Q: The target is an HPF/RaiA family ribosome-associated protein from Pseudoalteromonas: MKLNFRATGKRIAQATKAQLAKLATNKFMRYDAHIRKVRIDVDEQPCQRHGVLTICKVEVLLPGLPSVSVRAKGKNMMQVIKRALCDSELLLARQFNRVA

The starting binder is a nanobody: QVQLVESGGGLVQAGGSLRLSCAASGFTFSNYGDGWYRQAPGKQRELVAAILTEDIFLYGDSVKGRFTISRGNAKNTVYLQMNSLSVEDTAVYYCARFNPDDWDSILRGDPEYWGQGTQVTVSS

Folding the sequences together gives this model.
């Protein structure tokens, strides 16, 4: 599989991106034969009540099957990204465990 | 008495955009997934896009990056924004409602509720 990480927030350092790429690789390694690409997009949006919210979108491209897109929002960037990755893995498990 | 009614179909040139709407009525207080399917002549009906929760989406391989499914606020309206249309997108588009936990039915094209369909025709 190929991993594409994109962040539009100013606060995402390259070392943090490398850590997140490693986390994503570990989460999806079990499904590597089924995955063409994983895209991870992290963005920040202003929120009247919280100042800034992090939004993470994870898109998993599965040749011959519908691609899965998962979105998570929250104030803590790392928790938001981990939740999006976890939810994506759970969806892949549902998809491929019924085939096994 | 539940009902799904599609609108917004029509004729559009290749490269153009179109927005489909689906109005749901008669549904009561239960959680739903919403989706769009399409069927071109001589082909089987296929999943175009689905919302399983407000944060979990499915997109068909052929529409990835071009189409976006969304929901209206409290009105039980589901939208399909279609951009960069090509002749291959010509089909009857159907709105659907389903149990979001029943993935087998969603992927097989067997949701609990269907609309009547709206024709989308893309000319070159």
């Amino acid at each position: 599989m190929k991993l594409n990480f994109r962040a539009t927030g100013k606060r995402i350092a390259q070392a943090t991106k490398a850590q997140l790429a490693k986390l994503a690789t570990n989460k999806f390694m079990r499904y590597d034969a089924h995955i063409r690409k994983v895209r991870i997009d992290v963005d920040e949006q202003p929120c009247q009540r919280h100042g800034v919210l992090t939004i993470c979108k994870v898109e998993v491209l599965l040749p011959g099957l519908p691609s899965v897109s998962v979105r998570a929002k929250g104030k803590n960037m790392m928790q938001v990204i981990k939740r999006a990755l976890c939810d994506s893995e759970l969806l892949l498990a549902r998809q491929f465990n019924r085939v096994a | 008495q539940v009902q799904l009614v599609e609108s917004g179909g029509g004729l559009v040139q290749a490269g153009g955009s179109l927005r489909l709407s689906c109005a749901a009525s008669g549904f009561t207080f239960s959680n739903y997934g919403d989706g769009w399917y399409r069927q071109a002549p001589g082909k089987q009906r296929e999943l175009v896009a689905a919302i399983l929760t407000e944060d979990i989406f499915l997109y068909g391989d052929s529409v990835k990056g071009r189409f976006t499914i969304s929901r209206g606020n409290a009105k039980n309206t589901v939208y399909l924004q279609m951009n960069s249309l090509s002749v291959e997108d010509t089909a009857v588009y159907y709105c659907a409602r389903f149990n979001p936990d029943d993935w087998d039915s969603i992927l097989r094209g067997d949701p609990e509720y269907w609309g009547q369909g709206t024709q989308v025709t893309v000319s070159s």

Where is the site?

A: It spans target strand residues, including Ser67 to Arg71, helix residues Leu91, Arg94 and Gln95, and loop residues such as Pro66 and Arg98. All structures and binding outcomes here are computed, and none is measured. Numbering runs sequentially along each chain, without an antibody scheme.

Q: What does binder Phe57 to Trp do in CDR2?

A: The start has no reliable pose, so Phe57's contacts are unknown. This candidate is predicted to bind far better and becomes the parent, the design that further substitutions build on. Trp57 rests against target Lys57, Ser69 and Arg71, pairs backbones with Ser69 and makes another hydrogen bond to it. The broad indole ring may help seat CDR2 along the strand.

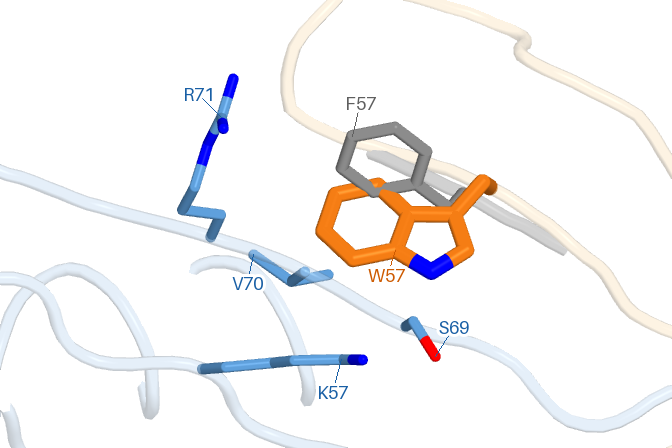
Phe57 to Trp near target Lys57, Ser69 and Arg71, with the old side chain gray, the new one orange and target residues blue. In every panel, a dashed line is a polar contact in that particular model; the description keeps to bonds found in a majority of the models.

Q: And binder Trp103 to Tyr, in CDR3?

A: Trp103 lies against target Leu91. Predicted affinity rises, and the substitution is kept. Tyr103 touches target Leu91, Arg94 and Gln95 and hydrogen-bonds to Gln95, so a ring with a polar tip seems to suit this partly polar helix face.

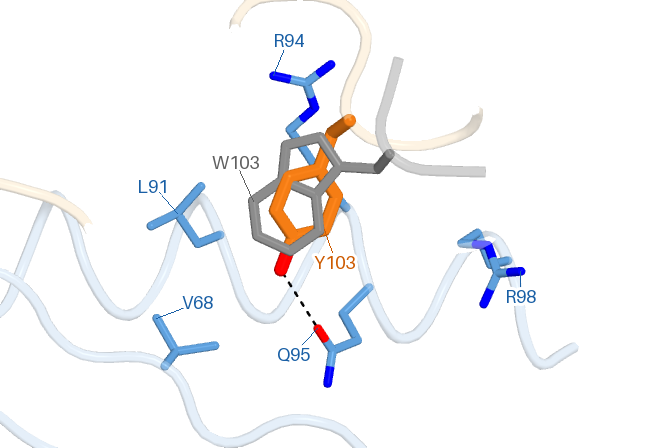
Trp103 to Tyr beside target Leu91, Arg94 and Gln95.

Q: What about binder Asp55 to Gly?

A: Asp55, in CDR2, meets target Arg71 through packing, a salt bridge and a backbone hydrogen bond. The candidate comes out far behind the parent in the prediction. Only the backbone bond survives, suggesting that the acidic side chain matters.

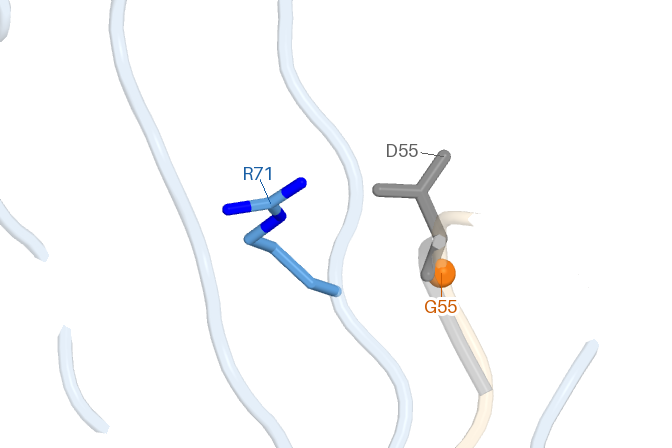
Asp55 to Gly beside target Arg71.

Q: How does binder Trp57 to Pro fare?

A: In the parent, Trp57 pairs backbones with target Ser69 and covers Ser69 and Arg71. Proline is predicted to destabilize the complex greatly, and no reliable pose emerges. It lacks the backbone NH used in strand pairing, a likely cause.

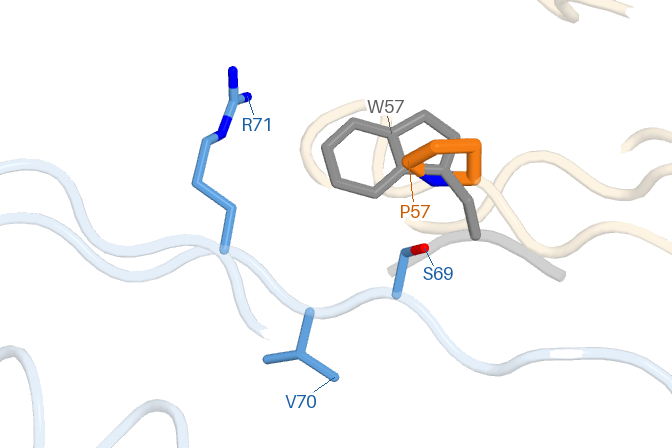
Trp57 to Pro, overlaid on the parent's pose, with target Ser69, Val70 and Arg71.

Q: What comes of binder Arg108 to Tyr?

A: Arg108, in CDR3, has no lasting contact with the target. The substitution is expected to hurt. Tyr108 does reach target Arg98, so the contacts leave the decline unexplained.

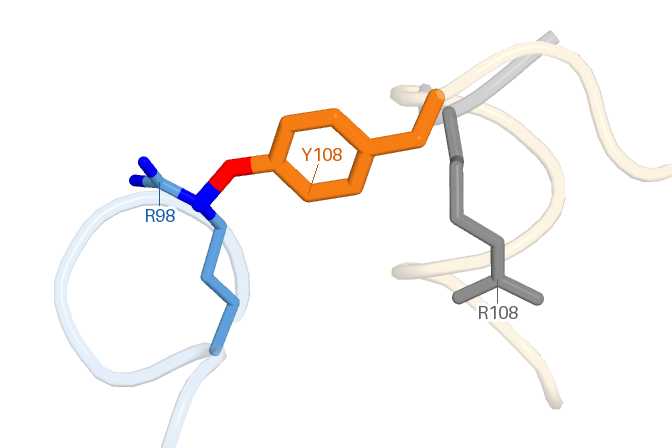
Arg108 to Tyr beside target Arg98.

Q: And binder Leu58 to Asn, in CDR2?

A: Leu58 sits against target Val68. Predicted affinity falls sharply, and the binder's placement becomes uncertain. A polar amide is probably a poor partner for valine's hydrocarbon side chain.

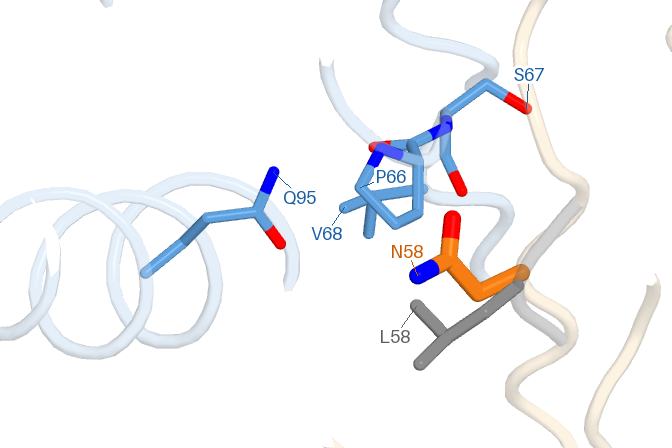
Leu58 to Asn, overlaid on the parent's pose, with target Pro66, Ser67 and Val68.

Q: What happens with binder Trp57 to Thr?

A: Trp57 lies across target Ser69 and Arg71. This candidate is predicted to bind far worse and has no dependable pose. Threonine generally suits strands, but may be too short to cover this surface.

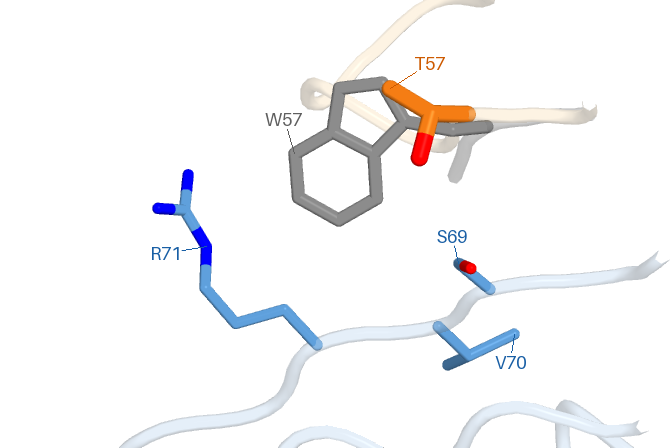
Trp57 to Thr, overlaid on the parent's pose, with target Ser69, Val70 and Arg71.

Q: And binder Trp57 to Glu?

A: The ring being replaced touches target Ser69 and the positively charged Arg71. Glutamate is expected to hurt badly, with no clear binding geometry. Any attraction to the arginine apparently cannot replace the indole's packing.

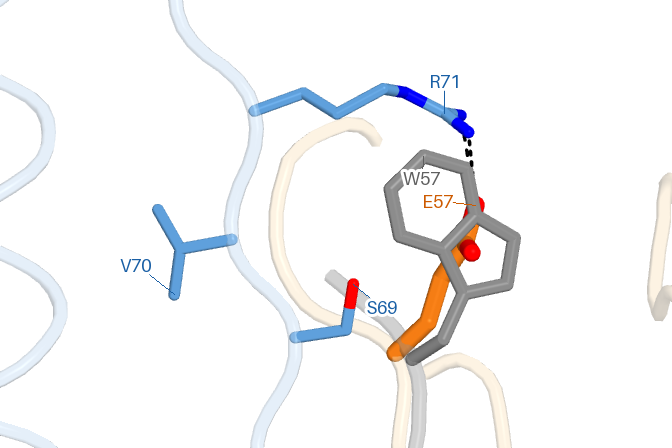
Trp57 to Glu near target Ser69, Val70 and Arg71.

Q: What does binder Leu58 to His do?

A: Leu58's partner is target Val68. The candidate falls far behind in the prediction and cannot be placed reliably. As with asparagine, a more polar side chain seems ill suited to this hydrophobic contact.

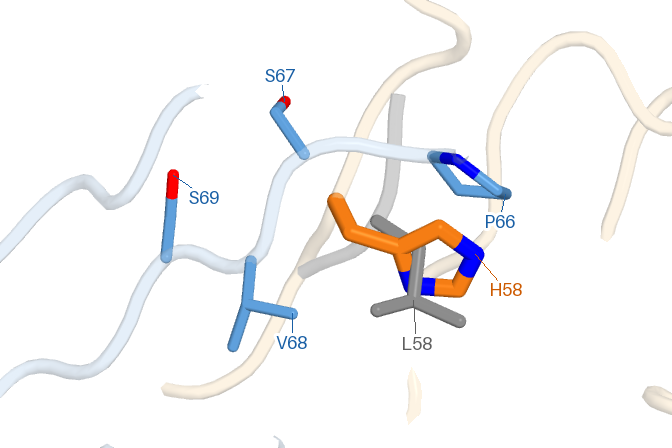
Leu58 to His, overlaid on the parent's pose, with target Pro66 through Ser69.

Q: How about binder Ile56 to Thr, in CDR2?

A: Ile56 leans on target Leu91. Predicted affinity falls. Thr56 still touches Leu91, but binder Tyr103 loses its hydrogen bond to target Gln95. The smaller, more polar side chain may fill the space less well and shift the fit against the helix.

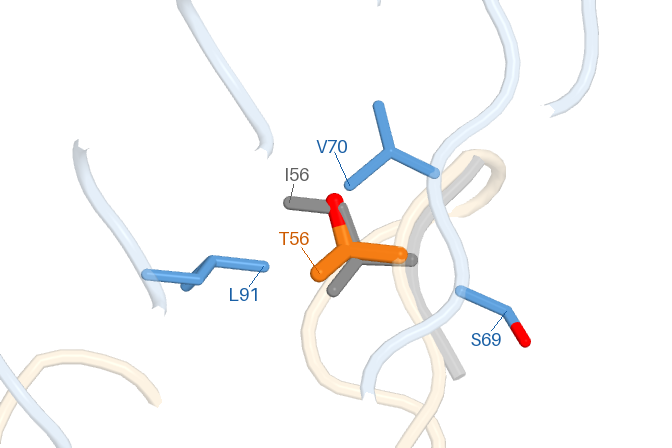
Ile56 to Thr near target Ser69, Val70 and Leu91.

Q: And binder Ile56 to Phe?

A: The parent still has Ile56 against target Leu91. Phenylalanine is predicted to destabilize the complex severely, leaving the pose unresolved. Taken with threonine, this suggests that shape matters as well as hydrophobicity, and the ring may be too bulky.

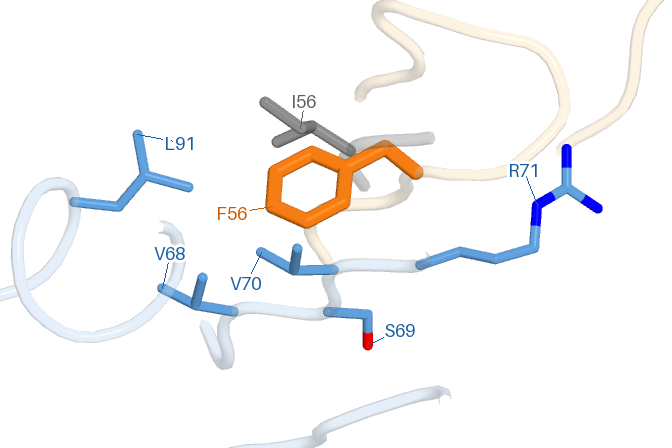
Ile56 to Phe, overlaid on the parent's pose, with target Val68, Val70 and Leu91.

Q: What about binder Tyr59 to Trp?

A: Tyr59, in CDR2, holds target Ser67 through backbone hydrogen bonds. Predicted affinity is about unchanged, so the parent stays. Trp59 keeps the backbone pairing and hydrogen-bonds to target Ser69, with no evident net benefit.

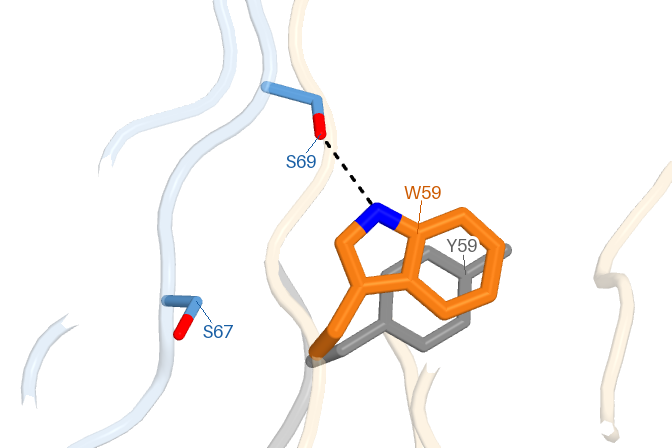
Tyr59 to Trp beside target Ser67 and Ser69.

Q: What does binder Trp57 to Phe do with Tyr103 in place?

A: Trp57 contacts target Ser69 and Arg71 and shares a backbone bond with Ser69. The candidate is predicted to bind far worse. Phe57 keeps those same contacts, so they do not explain the gap, though the smaller ring may cover the strand less fully.

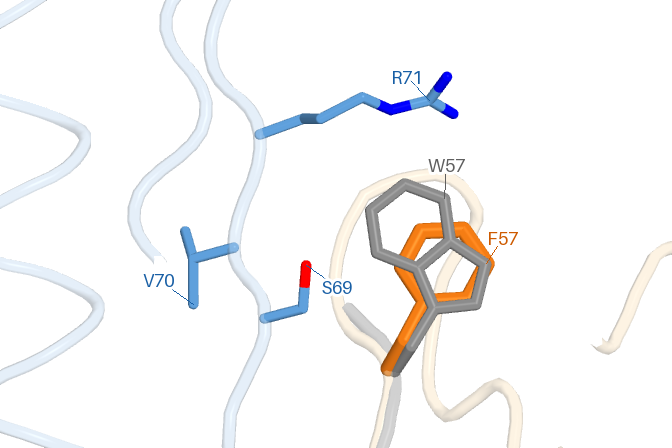
Trp57 to Phe near target Ser69, Val70 and Arg71.

Q: And binder Tyr103 to Gly?

A: Tyr103 touches target Leu91, Arg94 and Gln95, with a hydrogen bond to Gln95. Predicted affinity drops steeply, and no trustworthy pose remains. Glycine offers the helix no side chain and may also loosen CDR3.

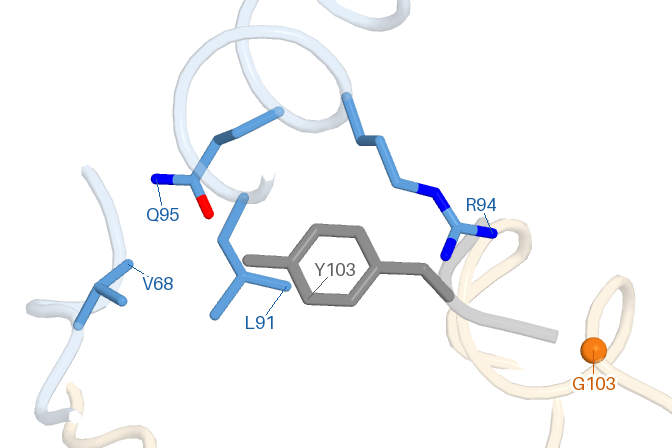
Tyr103 to Gly, overlaid on the parent's pose, with target Leu91, Arg94 and Gln95.

Q: How does binder Leu107 to Arg fare?

A: Leu107, in CDR3, rests on target Gln95. The substitution is expected to hurt greatly, and the binder has no settled position. The added positive charge may be repelled by target Arg94 and Arg98.

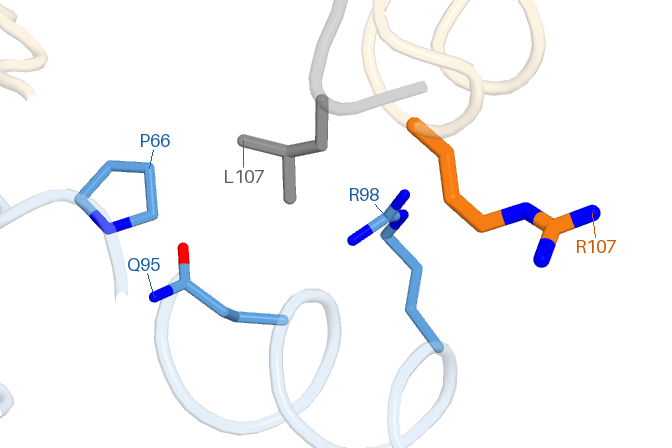
Leu107 to Arg, overlaid on the parent's pose, with target Pro66, Gln95 and Arg98.

Q: What comes of binder Trp57 to Met?

A: Trp57 spans target Ser69 and Arg71. This candidate comes out behind in the prediction. Met57 keeps the packing and backbone bond at Ser69 but loses Arg71, while binder Tyr59 now touches Ser69. Its long, flexible chain may adapt to the strand, which could explain why it costs less than phenylalanine.

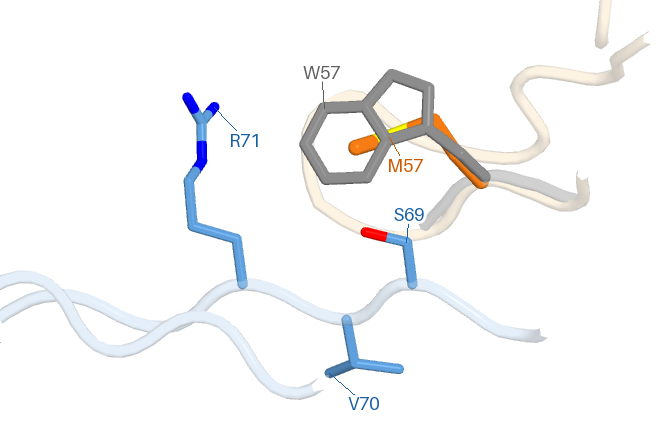
Trp57 to Met near target Ser69, Val70 and Arg71.

Q: And binder Leu107 to Phe?

A: Leu107 contacts target Gln95. The candidate comes out about level in the prediction and is not carried forward. Phe107 touches target Arg94 and Gln95, and binder Trp57 gains contact with target Lys57 and a hydrogen bond to Ser69. However, binder Asp101 loses a backbone hydrogen bond to Arg94, and binder Tyr103 lets go of Gln95. The gains and losses plausibly cancel.

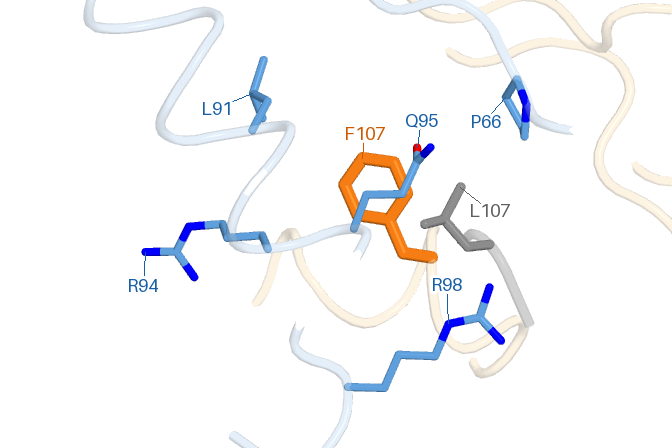
Leu107 to Phe near target Arg94, Gln95 and Arg98.

Q: What happens with binder Tyr59 to Leu?

A: Tyr59 makes backbone hydrogen bonds with target Ser67. Leucine is predicted to stabilize the complex, and this candidate becomes the parent. Those bonds persist, and binder Trp57 gains a hydrogen bond to target Ser69. A smaller neighbor may let the indole settle better.

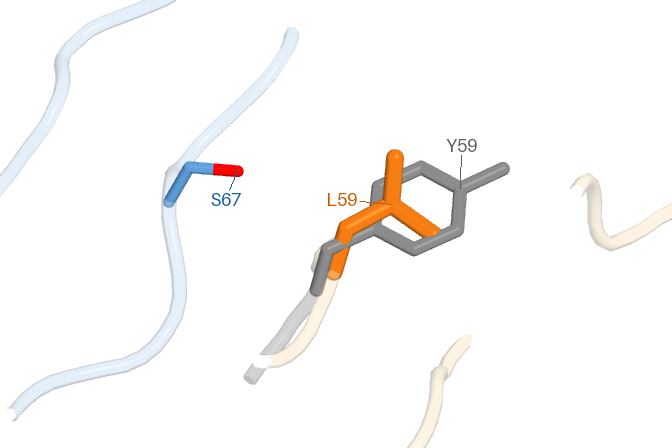
Tyr59 to Leu beside target Ser67.

Q: And binder Asp55 to Leu?

A: Asp55 lies against target Arg71, with a salt bridge and a backbone bond. The candidate is predicted to bind far worse and lacks a credible pose. Leucine has similar branching but no charge, so together with glycine it points to the salt bridge as important.

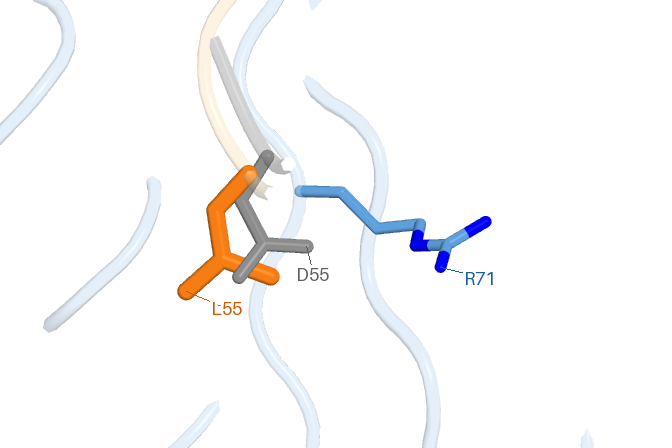
Asp55 to Leu beside target Arg71.

Q: Which design is best overall?

A: It carries Phe57 to Trp, Trp103 to Tyr and Tyr59 to Leu: QVQLVESGGGLVQAGGSLRLSCAASGFTFSNYGDGWYRQAPGKQRELVAAILTEDIWLLGDSVKGRFTISRGNAKNTVYLQMNSLSVEDTAVYYCARFNPDDYDSILRGDPEYWGQGTQVTVSS

It is predicted to bind far better than the start, with moderate confidence in the interface. Beyond the CDR2 contacts already described, binder Glu54 makes a backbone hydrogen bond to target Arg71, and framework Leu47 and Lys64 touch target Pro66 and Leu61, respectively. In this model, binder Tyr103 retains only its contact with target Arg94, while binder Leu107 covers Gln95.

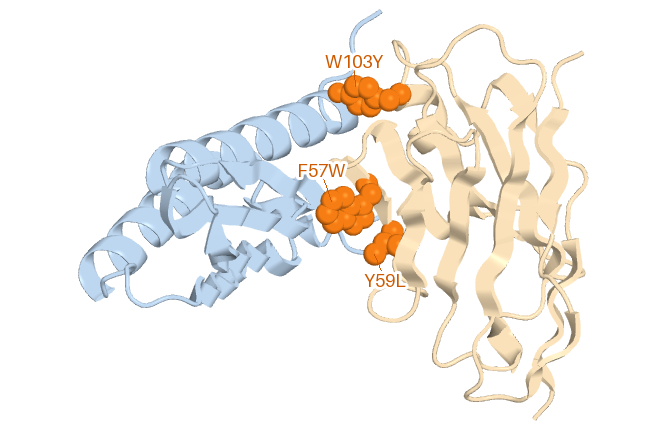
The final complex, with the target pale blue, the binder pale orange and side chains that differ from the start as orange spheres.

Q: What does this target want from a binder?

A: The predictions favor a CDR2 whose backbone pairs with target Ser67, Ser69 and Arg71. Along it, they favor acidic Asp55 facing target Arg71, broad Trp57 over the strand, and aliphatic Ile56 and Leu58 against target Leu91 and Val68. Binder position 59 works mainly through its backbone, with leucine preferred to the aromatics tried. In CDR3, they favor Tyr103 and a hydrophobic residue at 107, leucine or phenylalanine, against the helix.

On the binder, they disfavor losing the charge at 55, threonine or a bulky ring at 56, every tested replacement for Trp57, polar residues at 58, glycine at 103, arginine at 107 and tyrosine at 108.